# Designing a nanobody against an Edaphocola thioredoxin family protein

The target is a thioredoxin family protein from Edaphocola, possibly a single domain of it: MSTFISGLISLLLLMAPPDKQHLSRFTEQASKEHKYIAVYFSGSDWCSHCHYFNNHVLQKDSIQQLINTYYVYYNADFPQRKKLPPEDKQLNDAWAEVLNPDGVFPMLVICDEQLQVKSRITRAHAIEAVTDTLKKYSNW

The starting nanobody, numbered sequentially along the chain: QVQLQESGGGLVQAGGSLRLSCAASGSIFNVIATTWYRQAPGKQREWVATMFDDGEIEYASSVEGRFTLSRDNAKNTVYLQMNSLKPEDTAVYYCNLADEDDEYWGQGTQVTVSS

Predicted complex (target, then binder):
Amino acid sequence: MSTFISGLISLLLLMAPPDKQHLSRFTEQASKEHKYIAVYFSGSDWCSHCHYFNNHVLQKDSIQQLINTYYVYYNADFPQRKKLPPEDKQLNDAWAEVLNPDGVFPMLVICDEQLQVKSRITRAHAIEAVTDTLKKYSNW
Amino acid sequence: QVQLQESGGGLVQAGGSLRLSCAASGSIFNVIATTWYRQAPGKQREWVATMFDDGEIEYASSVEGRFTLSRDNAKNTVYLQMNSLKPEDTAVYYCNLADEDDEYWGQGTQVTVSS
């Protein structure tokens, strides 16, 4: 019985949809390290609310320590006044299709290795609330 | 340089109401968020509510339904209407104003709710 369960999990990862193949590096790391994934959706050259969230929330030492210690982190950036390398654009589009289909900026998404969303943080209304959410998922 | 002045604090009986004001003056550009925090003696600072420049407002669960943010843009003033006050609302209330890069703090106004 346990062999079939193990085989099914492995088969599902191999059969991921084409757009999710770009994400396998992150989901495999999350599985191996027993971490949740944190993805930040930003518009670095147009989104003033994203600058606010970055500067007043993400860059705080306590938040950086939580993210760097307990999460597989990725910043999916969507600039409008420069072109990304094609591989980076494809990766960011793949993340957005799975985690941010409504195109909300800024947004920090916490998901597991199966891309199941655990939390969405759309605005940094308080660093304490963001901190509590990050602590909640810091023990996988 | 931005200066913030909180006002409207005081002593009130439980069940009462107060309205706090946060008046901003100086070089006010591109304000994105105005936030109220509170701190009781011996406790950590607690987030109360935030108003964003697009009109979105968020409240802490401990105050939701009792507290209401509003803004008067002509006066560069944000108000915190506090209803159904409880003794656990006793604290110094601080206004915080943030743009993309910087934040500014007021000196605080004391709210005391007696049982």
């Amino acid at each position: 019985m346990s062999t079939f369960i193990s085989g099914l999990i492995s088969l599902l990862l191999l059969m991921a949809p084409p757009d999710k193949q770009h994400l396998s590096r992150f989901t495999e790391q999350a599985s191996k390290e027993h971490k949740y994934i944190a993805v930040y959706f930003s518009g670095s050259d147009w989104c003033s609310h994203c600058h606010y969230f970055n500067n007043h929330v993400l860059q705080k030492d306590s938040i950086q320590q939580l993210i760097n210690t307990y999460y597989v982190y990725y910043n999916a950036d969507f600039p409008q006044r420069k072109k990304l390398p094609p591989e980076d654009k494809q990766l960011n589009d793949a993340w957005a299709e799975v985690l941010n289909p409504d195109g909300v900026f800024p947004m920090l998404v916490i998901c597991d290795e199966q891309l199941q969303v655990k939390s969405r943080i759309t605005r940094a209304h308080a660093i304490e609330a963001v901190t509590d959410t990050l602590k909640k998922y810091s023990n996988w | 340089q931005v200066q913030l002045q909180e006002s409207g604090g005081g002593l009130v009986q439980a069940g009462g109401s107060l309205r706090l004001s946060c008046a901003a003056s100086g070089s006010i550009f591109n304000v994105i968020a105005t936030t109220w925090y509170r701190q009781a003696p011996g406790k950590q600072r607690e987030w109360v509510a935030t108003m964003f420049d697009d009109g979105e407002i968020e409240y802490a669960s401990s105050v939701e339904g009792r507290f209401t943010l509003s803004r008067d843009n002509a006066k560069n003033t944000v108000y915190l209407q506090m209803n159904s006050l409880k003794p656990e609302d006793t604290a110094v209330y601080y206004c915080n104003l943030a743009d993309e890069d910087d934040e500014y703090w007021g000196q605080g106004t004391q709210v005391t709710v007696s049982s």

All structures and binding effects described here are computational predictions, not measurements.

## CDR3 and neighbouring loops at the target's helical face

The first variant changes the binder's Glu103 to Asp in CDR3, which is predicted to be advantageous. Glu103 forms a salt bridge with target Lys60, whereas the shorter Asp gives it up and only grazes target His56. The contacts do not explain the gain, but the bridge appears dispensable. This variant becomes the current lead.

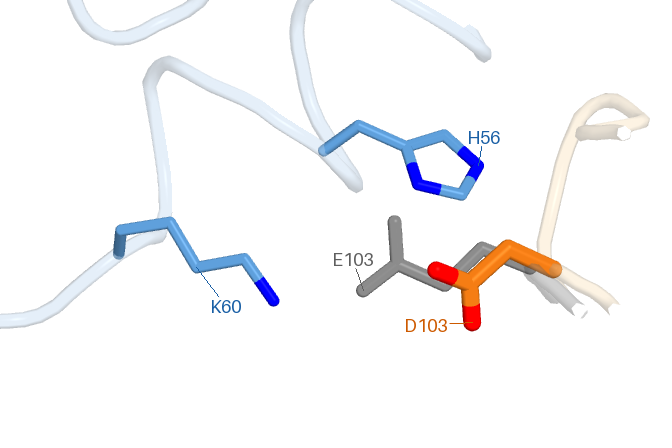
Glu103 to Asp near target His56 and Lys60, with the old side chain gray, the new one orange and target residues blue. Here and below, any dashes link polar atoms that lie close in one sampled model; only those that persist from model to model count as bonds in the text.

Combining Ile32 to Ala in CDR1 with Asp101 to Met and Asp103 to Glu in CDR3 is predicted to diminish binding sharply. No reliable complex emerges. In the current lead, Ile32 rests against target Ser48, His49 and Tyr52, and Asp101 hydrogen-bonds to target Asn55. Ala offers less surface, Met is a poor hydrogen-bond partner, and Glu103 undoes the previous change, so any of them could contribute.

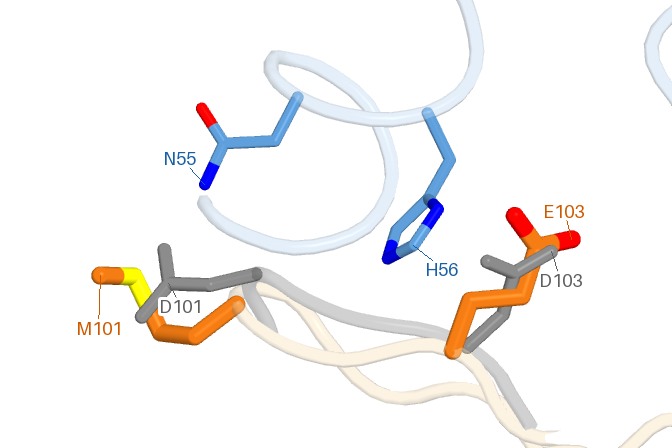
Asp101 to Met and Asp103 to Glu, overlaid on the earlier pose, with target Asn55 and His56.

Ala33 to Gln in CDR1, Glu56 to Tyr in CDR2 and Asp99 to Phe in CDR3 are together predicted to be highly damaging. The binder's placement becomes uncertain. In the current lead, Ala33 touches target Tyr52, Glu56 pairs with target Arg123, and the Asp99 backbone hydrogen-bonds to target His56. Every replacement is larger, so crowding is plausible, though no single change can be blamed.

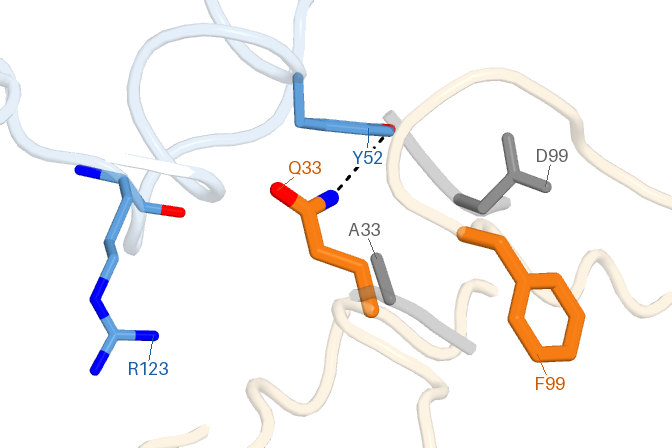
Ala33 to Gln and Asp99 to Phe, with target Tyr52 and Arg123.

Changing only Asp99 to Glu in CDR3 is predicted to diminish binding. The backbone hydrogen bond to target His56 survives, and binder Asp103 even settles against that histidine. Since the contacts show no loss, the longer side chain may suit the loop's own shape less well.

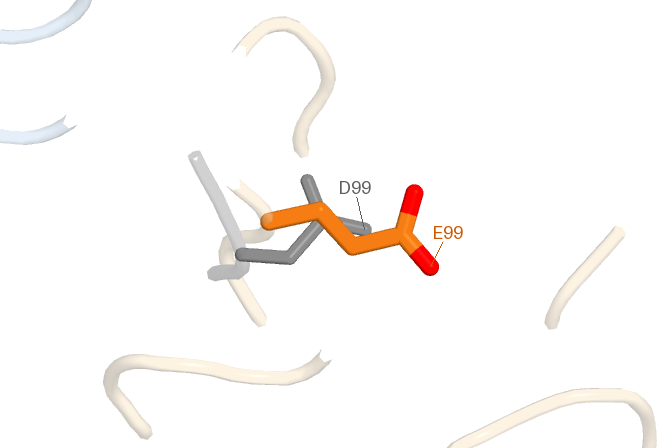
Asp99 to Glu, with no target residue near enough to draw.

A variant with Asp53 to Asn in CDR2, plus Ala98 to Tyr and Glu100 to Ile in CDR3, is predicted to be severely damaging. It has no dependable binding position. In the current lead, Asp53 hydrogen-bonds to target His49 and Ala98 lies against target Tyr52. Glu100 hydrogen-bonds to target Ser48 and His51 and, through its backbone, to Asn55 and His56. Lost charges and added bulk are both possible causes.

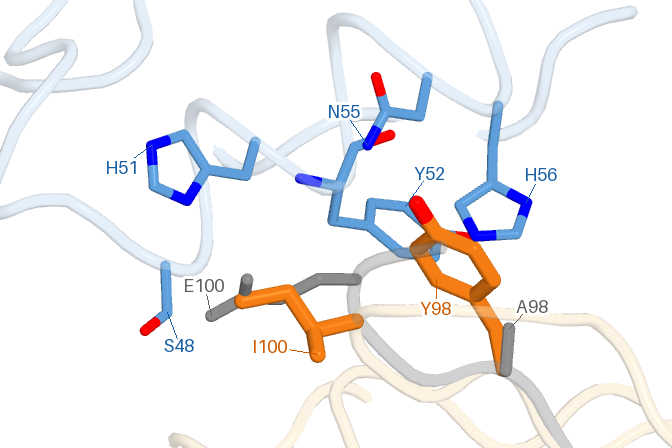
Ala98 to Tyr and Glu100 to Ile, overlaid on the earlier pose, with target Ser48, His51, Tyr52, Asn55 and His56.

## Around target Arg123 and His51

Shortening the binder's Glu56 to Asp in CDR2 is predicted to diminish binding greatly. Glu56 lies along target Arg123 and forms a salt bridge with it, while the Asp variant cannot be placed with confidence. The charge is unchanged, so the shorter side chain may hold it in an awkward spot. That would not make the bridge itself essential.

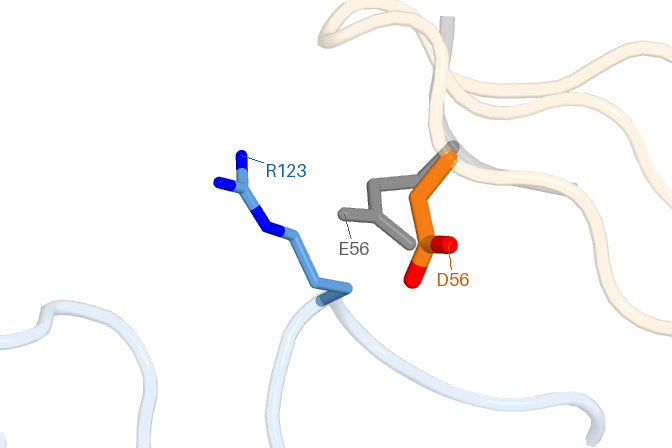
Glu56 to Asp, overlaid on the earlier pose, with target Arg123.

Glu100 to Gln, in CDR3, is predicted to be very damaging. Gln has nearly the same shape and can still form hydrogen bonds, yet no convincing complex results. This suggests that the site beside target Ser48 and His51 favors a carboxylate, which carries charge and accepts hydrogen bonds at both oxygens.

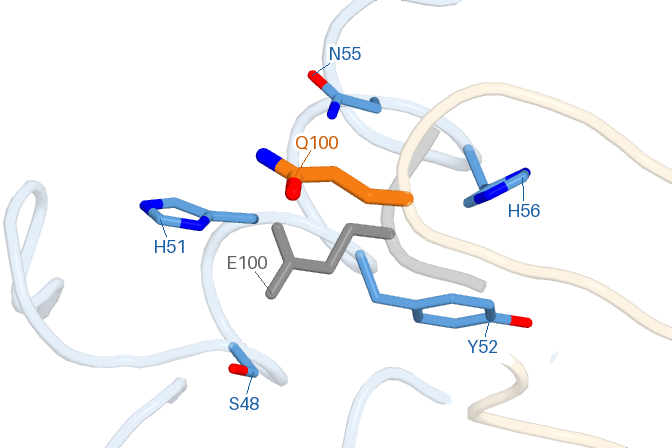
Glu100 to Gln, overlaid on the earlier pose, with target Ser48, His51, Tyr52, Asn55 and His56.

Pairing Ala98 to Tyr with Asp102 to His, both in CDR3, is predicted to diminish binding substantially. Tyr98 keeps alanine's contact with target Tyr52, reaches His56 and hydrogen-bonds to His51 and Asn55. His102 loses the faint touch that Asp102 makes with target His56.

Elsewhere, binder Asp54 gains a hydrogen bond to target His49, and Glu58 a salt bridge with Arg123. However, binder Ile32 leaves target His49 and Tyr52, and binder Phe52 leaves Arg123. The new polar contacts may not make up for this disrupted packing.

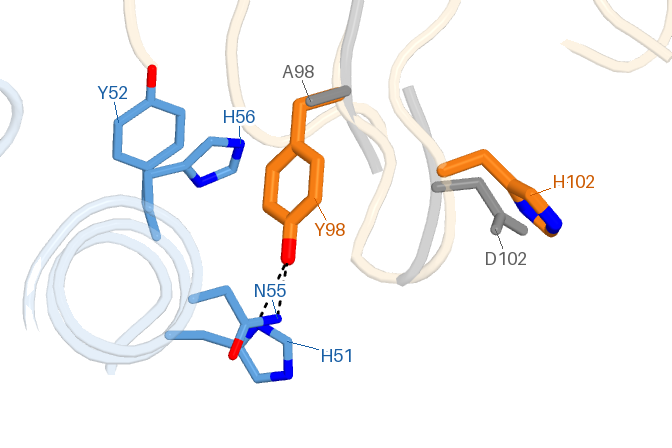
Ala98 to Tyr and Asp102 to His, with the old binder overlaid on the new pose, beside target His51, Tyr52, Asn55 and His56.

## CDR1 and CDR2 at target His49, Tyr52 and the Arg123 loop

The CDR1 change Ala33 to Gly is predicted to be strongly damaging. Without the methyl group that meets target Tyr52, the binder finds no well-defined position. Glycine may both leave a gap and loosen the backbone.

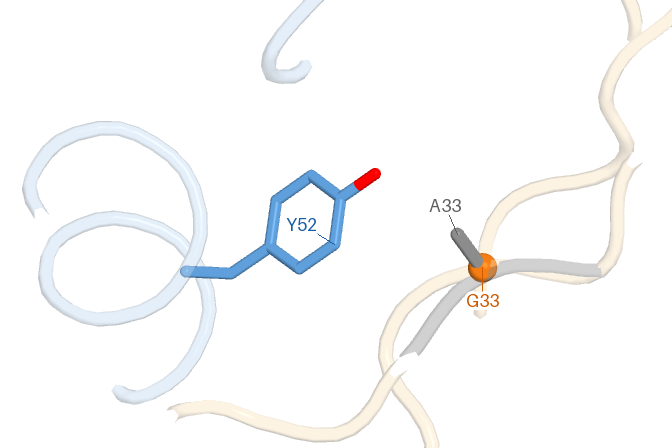
Ala33 to Gly, overlaid on the earlier pose, with target Tyr52.

In CDR2, Phe52 to Arg together with Asp53 to Ile is predicted to diminish binding steeply. The modelled complex is unreliable. Binder Phe52 normally nestles against target Tyr52, Arg123 and Ala124, so Arg would bring positive charge close to the target's own arginine. Ile53 also cannot supply a side-chain hydrogen bond to target His49. Either change could be responsible.

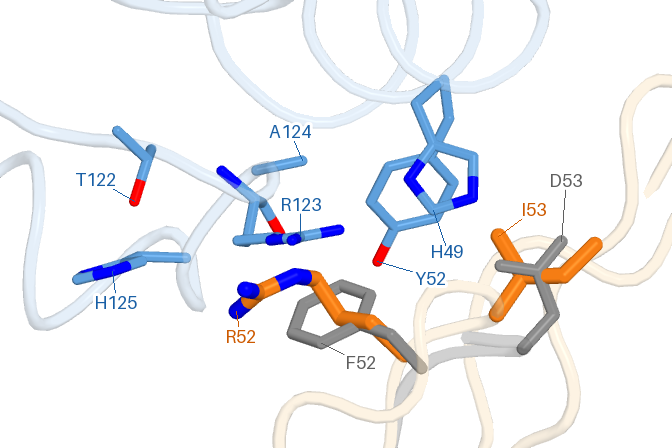
Phe52 to Arg and Asp53 to Ile, overlaid on the earlier pose, with target His49, Tyr52, Thr122, Arg123, Ala124 and His125.

Ile32 to His, Glu56 to Gln and Asp99 to His, spread across the three CDRs, are predicted to be highly damaging as a set. Again the binder's position is unresolved. The variant puts a polar ring where Ile32 meets target Ser48, His49 and Tyr52, and removes the acids facing Arg123 and near His56. These effects cannot be separated.

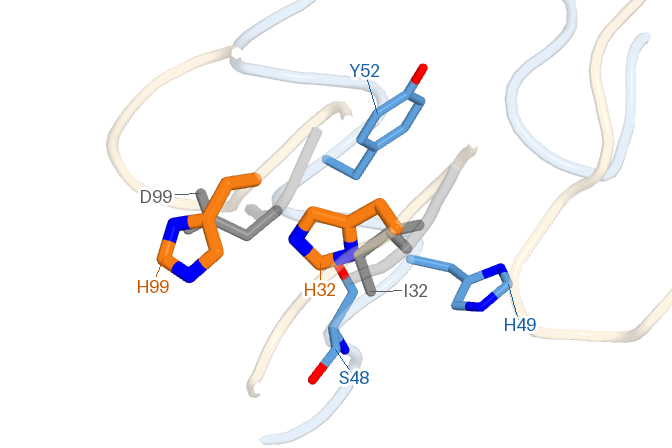
Ile32 to His and Asp99 to His, overlaid on the earlier pose, with target Ser48, His49 and Tyr52.

On its own, Asp53 to Gln in CDR2 is predicted to diminish binding drastically. Asp53 sits against target His49 and hydrogen-bonds to it, whereas the Gln variant yields no trustworthy complex. Gln can form hydrogen bonds too, so its extra length is a plausible obstacle.

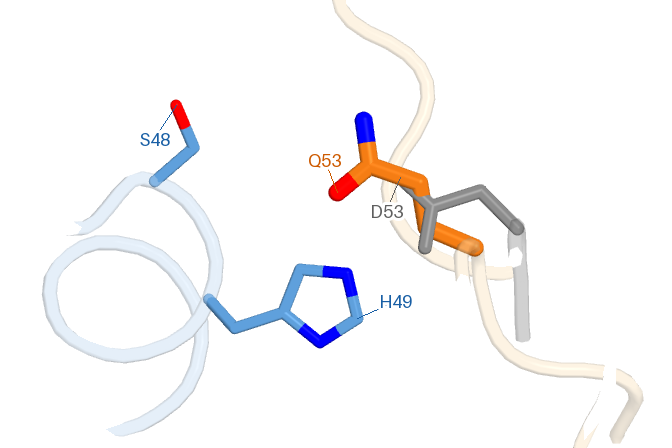
Asp53 to Gln, overlaid on the earlier pose, with target Ser48 and His49.

Asp53 to Ser combined with Glu58 to Phe, both in CDR2, is predicted to boost binding. The small Ser keeps the hydrogen bond to target His49 without a charge. Glu58 touches target His125, while Phe58 lies against Arg123 and Ala124, a loop whose nonpolar atoms can suit an aromatic ring. Binder Asp103 also closes in on target His56. The gain belongs to the pair, and both changes enter the current lead.

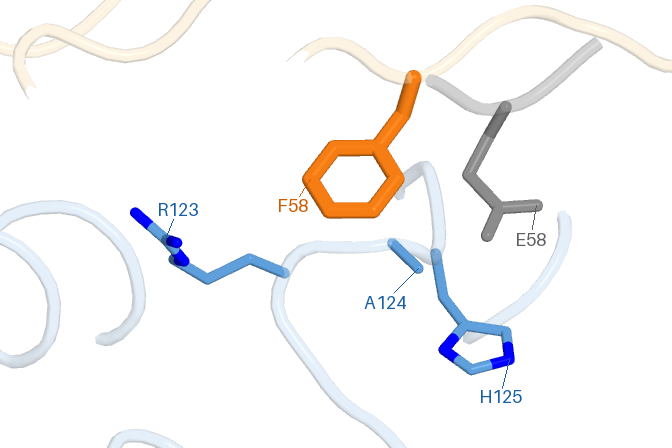
Glu58 to Phe, with target Arg123, Ala124 and His125.

Phe29 to Ser, in CDR1, is predicted to be very damaging. Neither side chain makes lasting contact with the target, so the contacts offer no explanation.

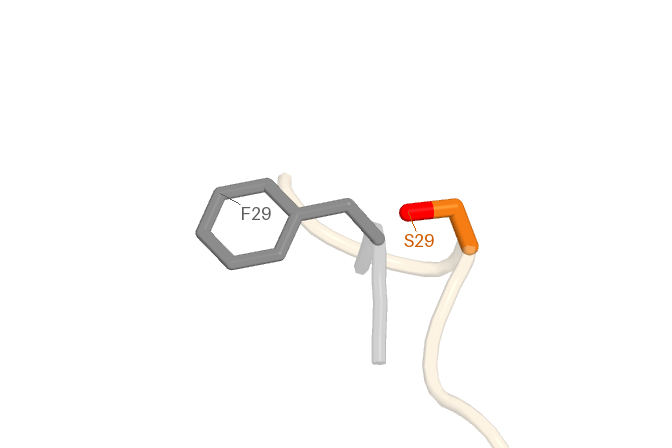
Phe29 to Ser, with no target residue close enough to show.

When Phe29 to Ser is joined by Ser53 to Asp and Glu56 to Ala in CDR2, the variant is predicted to be advantageous. Ser29 still stays off the target, and Asp53 keeps the hydrogen bond to target His49. Ala56 gives up the salt bridge and only brushes target Arg123. Binder Ile32 also loses contact with target His49, and Glu100 its hydrogen bond to Ser48.

The contacts do not account for the gain, and the effect of Ser29 evidently depends on its companions. All three changes pass into the current lead.

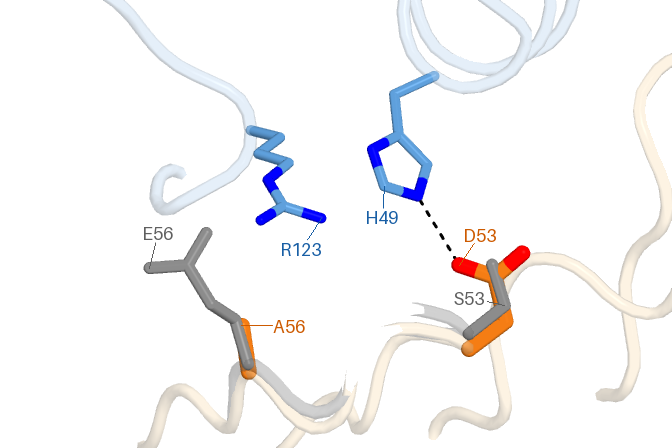
Ser53 to Asp and Glu56 to Ala, with target His49 and Arg123.

Changing the binder's Phe52 to Asp in CDR2 is predicted to diminish binding heavily. Asp forms a salt bridge with target Arg123 and touches His49, but abandons the ring's packing against target Tyr52 and Arg123. Binder Ile32 regains target His49 and Glu100 its bond to Ser48, while binder Asp54 slips off His49. Nonpolar coverage here seems worth more than another ion pair.

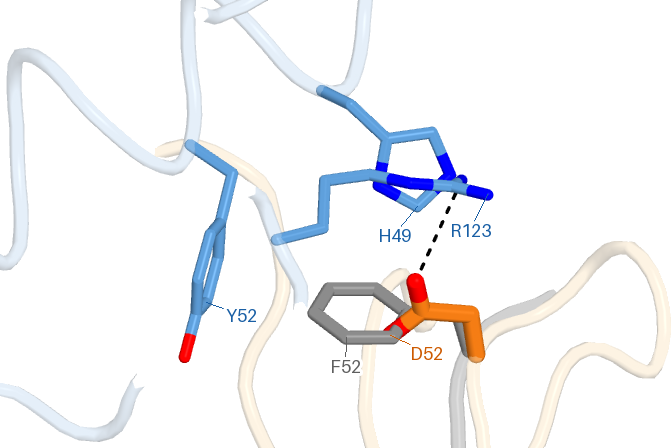
Phe52 to Asp, with target His49, Tyr52 and Arg123.

## CDR3 beside target His51, Asn55 and His56

The CDR3 change Asp99 to Leu is predicted to be severely damaging. As with Glu, the backbone hydrogen bond to target His56 remains, so the contacts do not reveal the cause. A short acidic side chain may help hold the loop in shape.

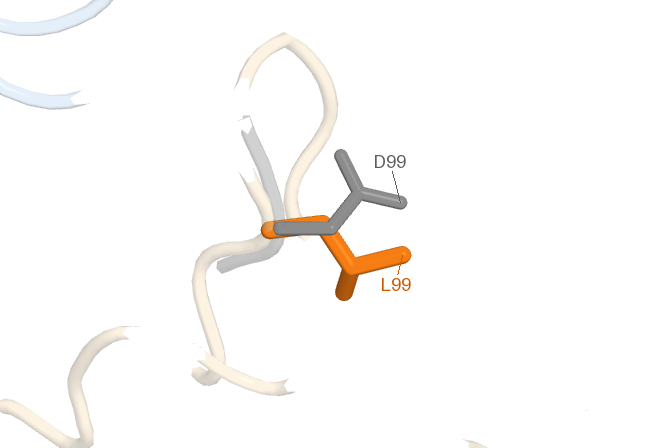
Asp99 to Leu, with no target residue within drawing range.

Ala98 to Leu, Glu100 to Asn and Asp101 to Asn, all in CDR3, are predicted to diminish binding greatly. The binder shifts on the target. Leu98 keeps target Tyr52 but trades His56 for His51. Asn100 only skims His51, losing the contacts of Glu100 with target Ser48 and Asn55, and Asn101 hydrogen-bonds to His51 instead of Asn55.

Binder Ile32 moves from target Tyr52 to Ser48. Framework Tyr37 now hydrogen-bonds to target His56, while binder Asp99 and Asp103 lose that residue. Added bulk and lost charge may both unseat the loop.

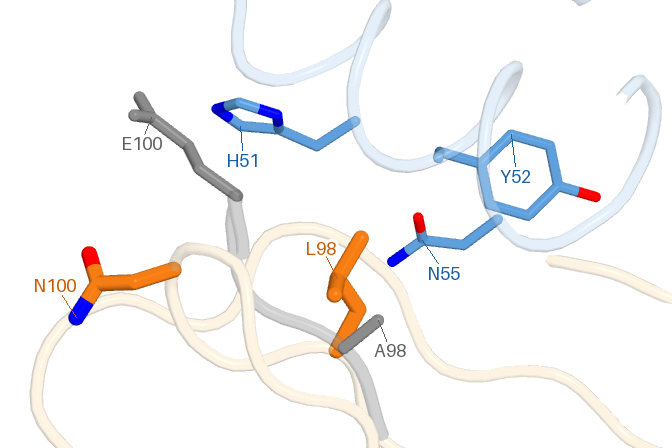
Glu100 to Asn and Ala98 to Leu, with the old binder overlaid on the new pose, beside target His51, Tyr52 and Asn55.

## The complex as a whole

The best design differs from the start by Phe29 to Ser, Glu56 to Ala, Glu58 to Phe and Glu103 to Asp. It is predicted to bind far better, with a confidently modelled interface.

Its sequence: QVQLQESGGGLVQAGGSLRLSCAASGSISNVIATTWYRQAPGKQREWVATMFDDGAIFYASSVEGRFTLSRDNAKNTVYLQMNSLKPEDTAVYYCNLADEDDDYWGQGTQVTVSS

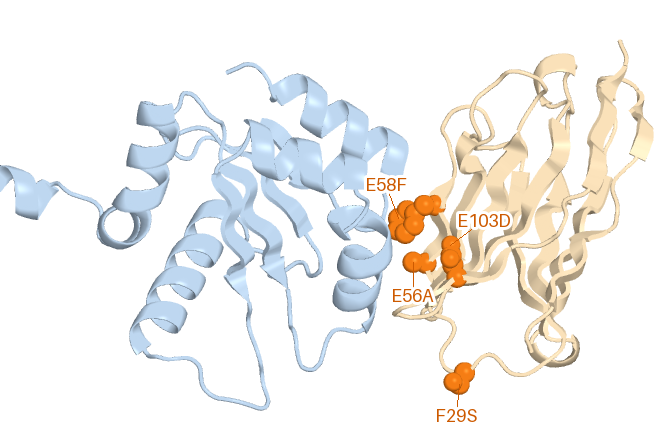
The final complex, with the target pale blue, the binder pale orange and side chains that differ from the start as orange spheres.

## What this target wants from a binder

The predictions favor nonpolar cover for target Tyr52, supplied by binder Ile32, Ala33, Phe52 and Ala98. Position 52 appears to need its ring, and every variant that replaces either alanine fares poorly, although only Ala33 is changed in isolation. On the neighbouring target loop, binder Phe58 meets Ala124 and framework Trp47 meets Ala126.

Around this patch, the predictions favor polar side chains of the right length. Binder position 53 takes a short hydrogen-bond partner, Asp or Ser, for target His49, and Asp54 pairs with target Arg123. CDR3 does best staying acidic, with Glu100 against target Ser48 and His51, Asp101 at Asn55, and Asp99 and Asp103 by His56.

The changes to avoid, by these predictions, are lengthening binder position 53, neutralizing Glu100, replacing Asp99, putting Asp at 56 and trading Phe52 for a charge. Salt bridges are not automatically worth keeping, since the best design does without those from binder positions 56 and 103.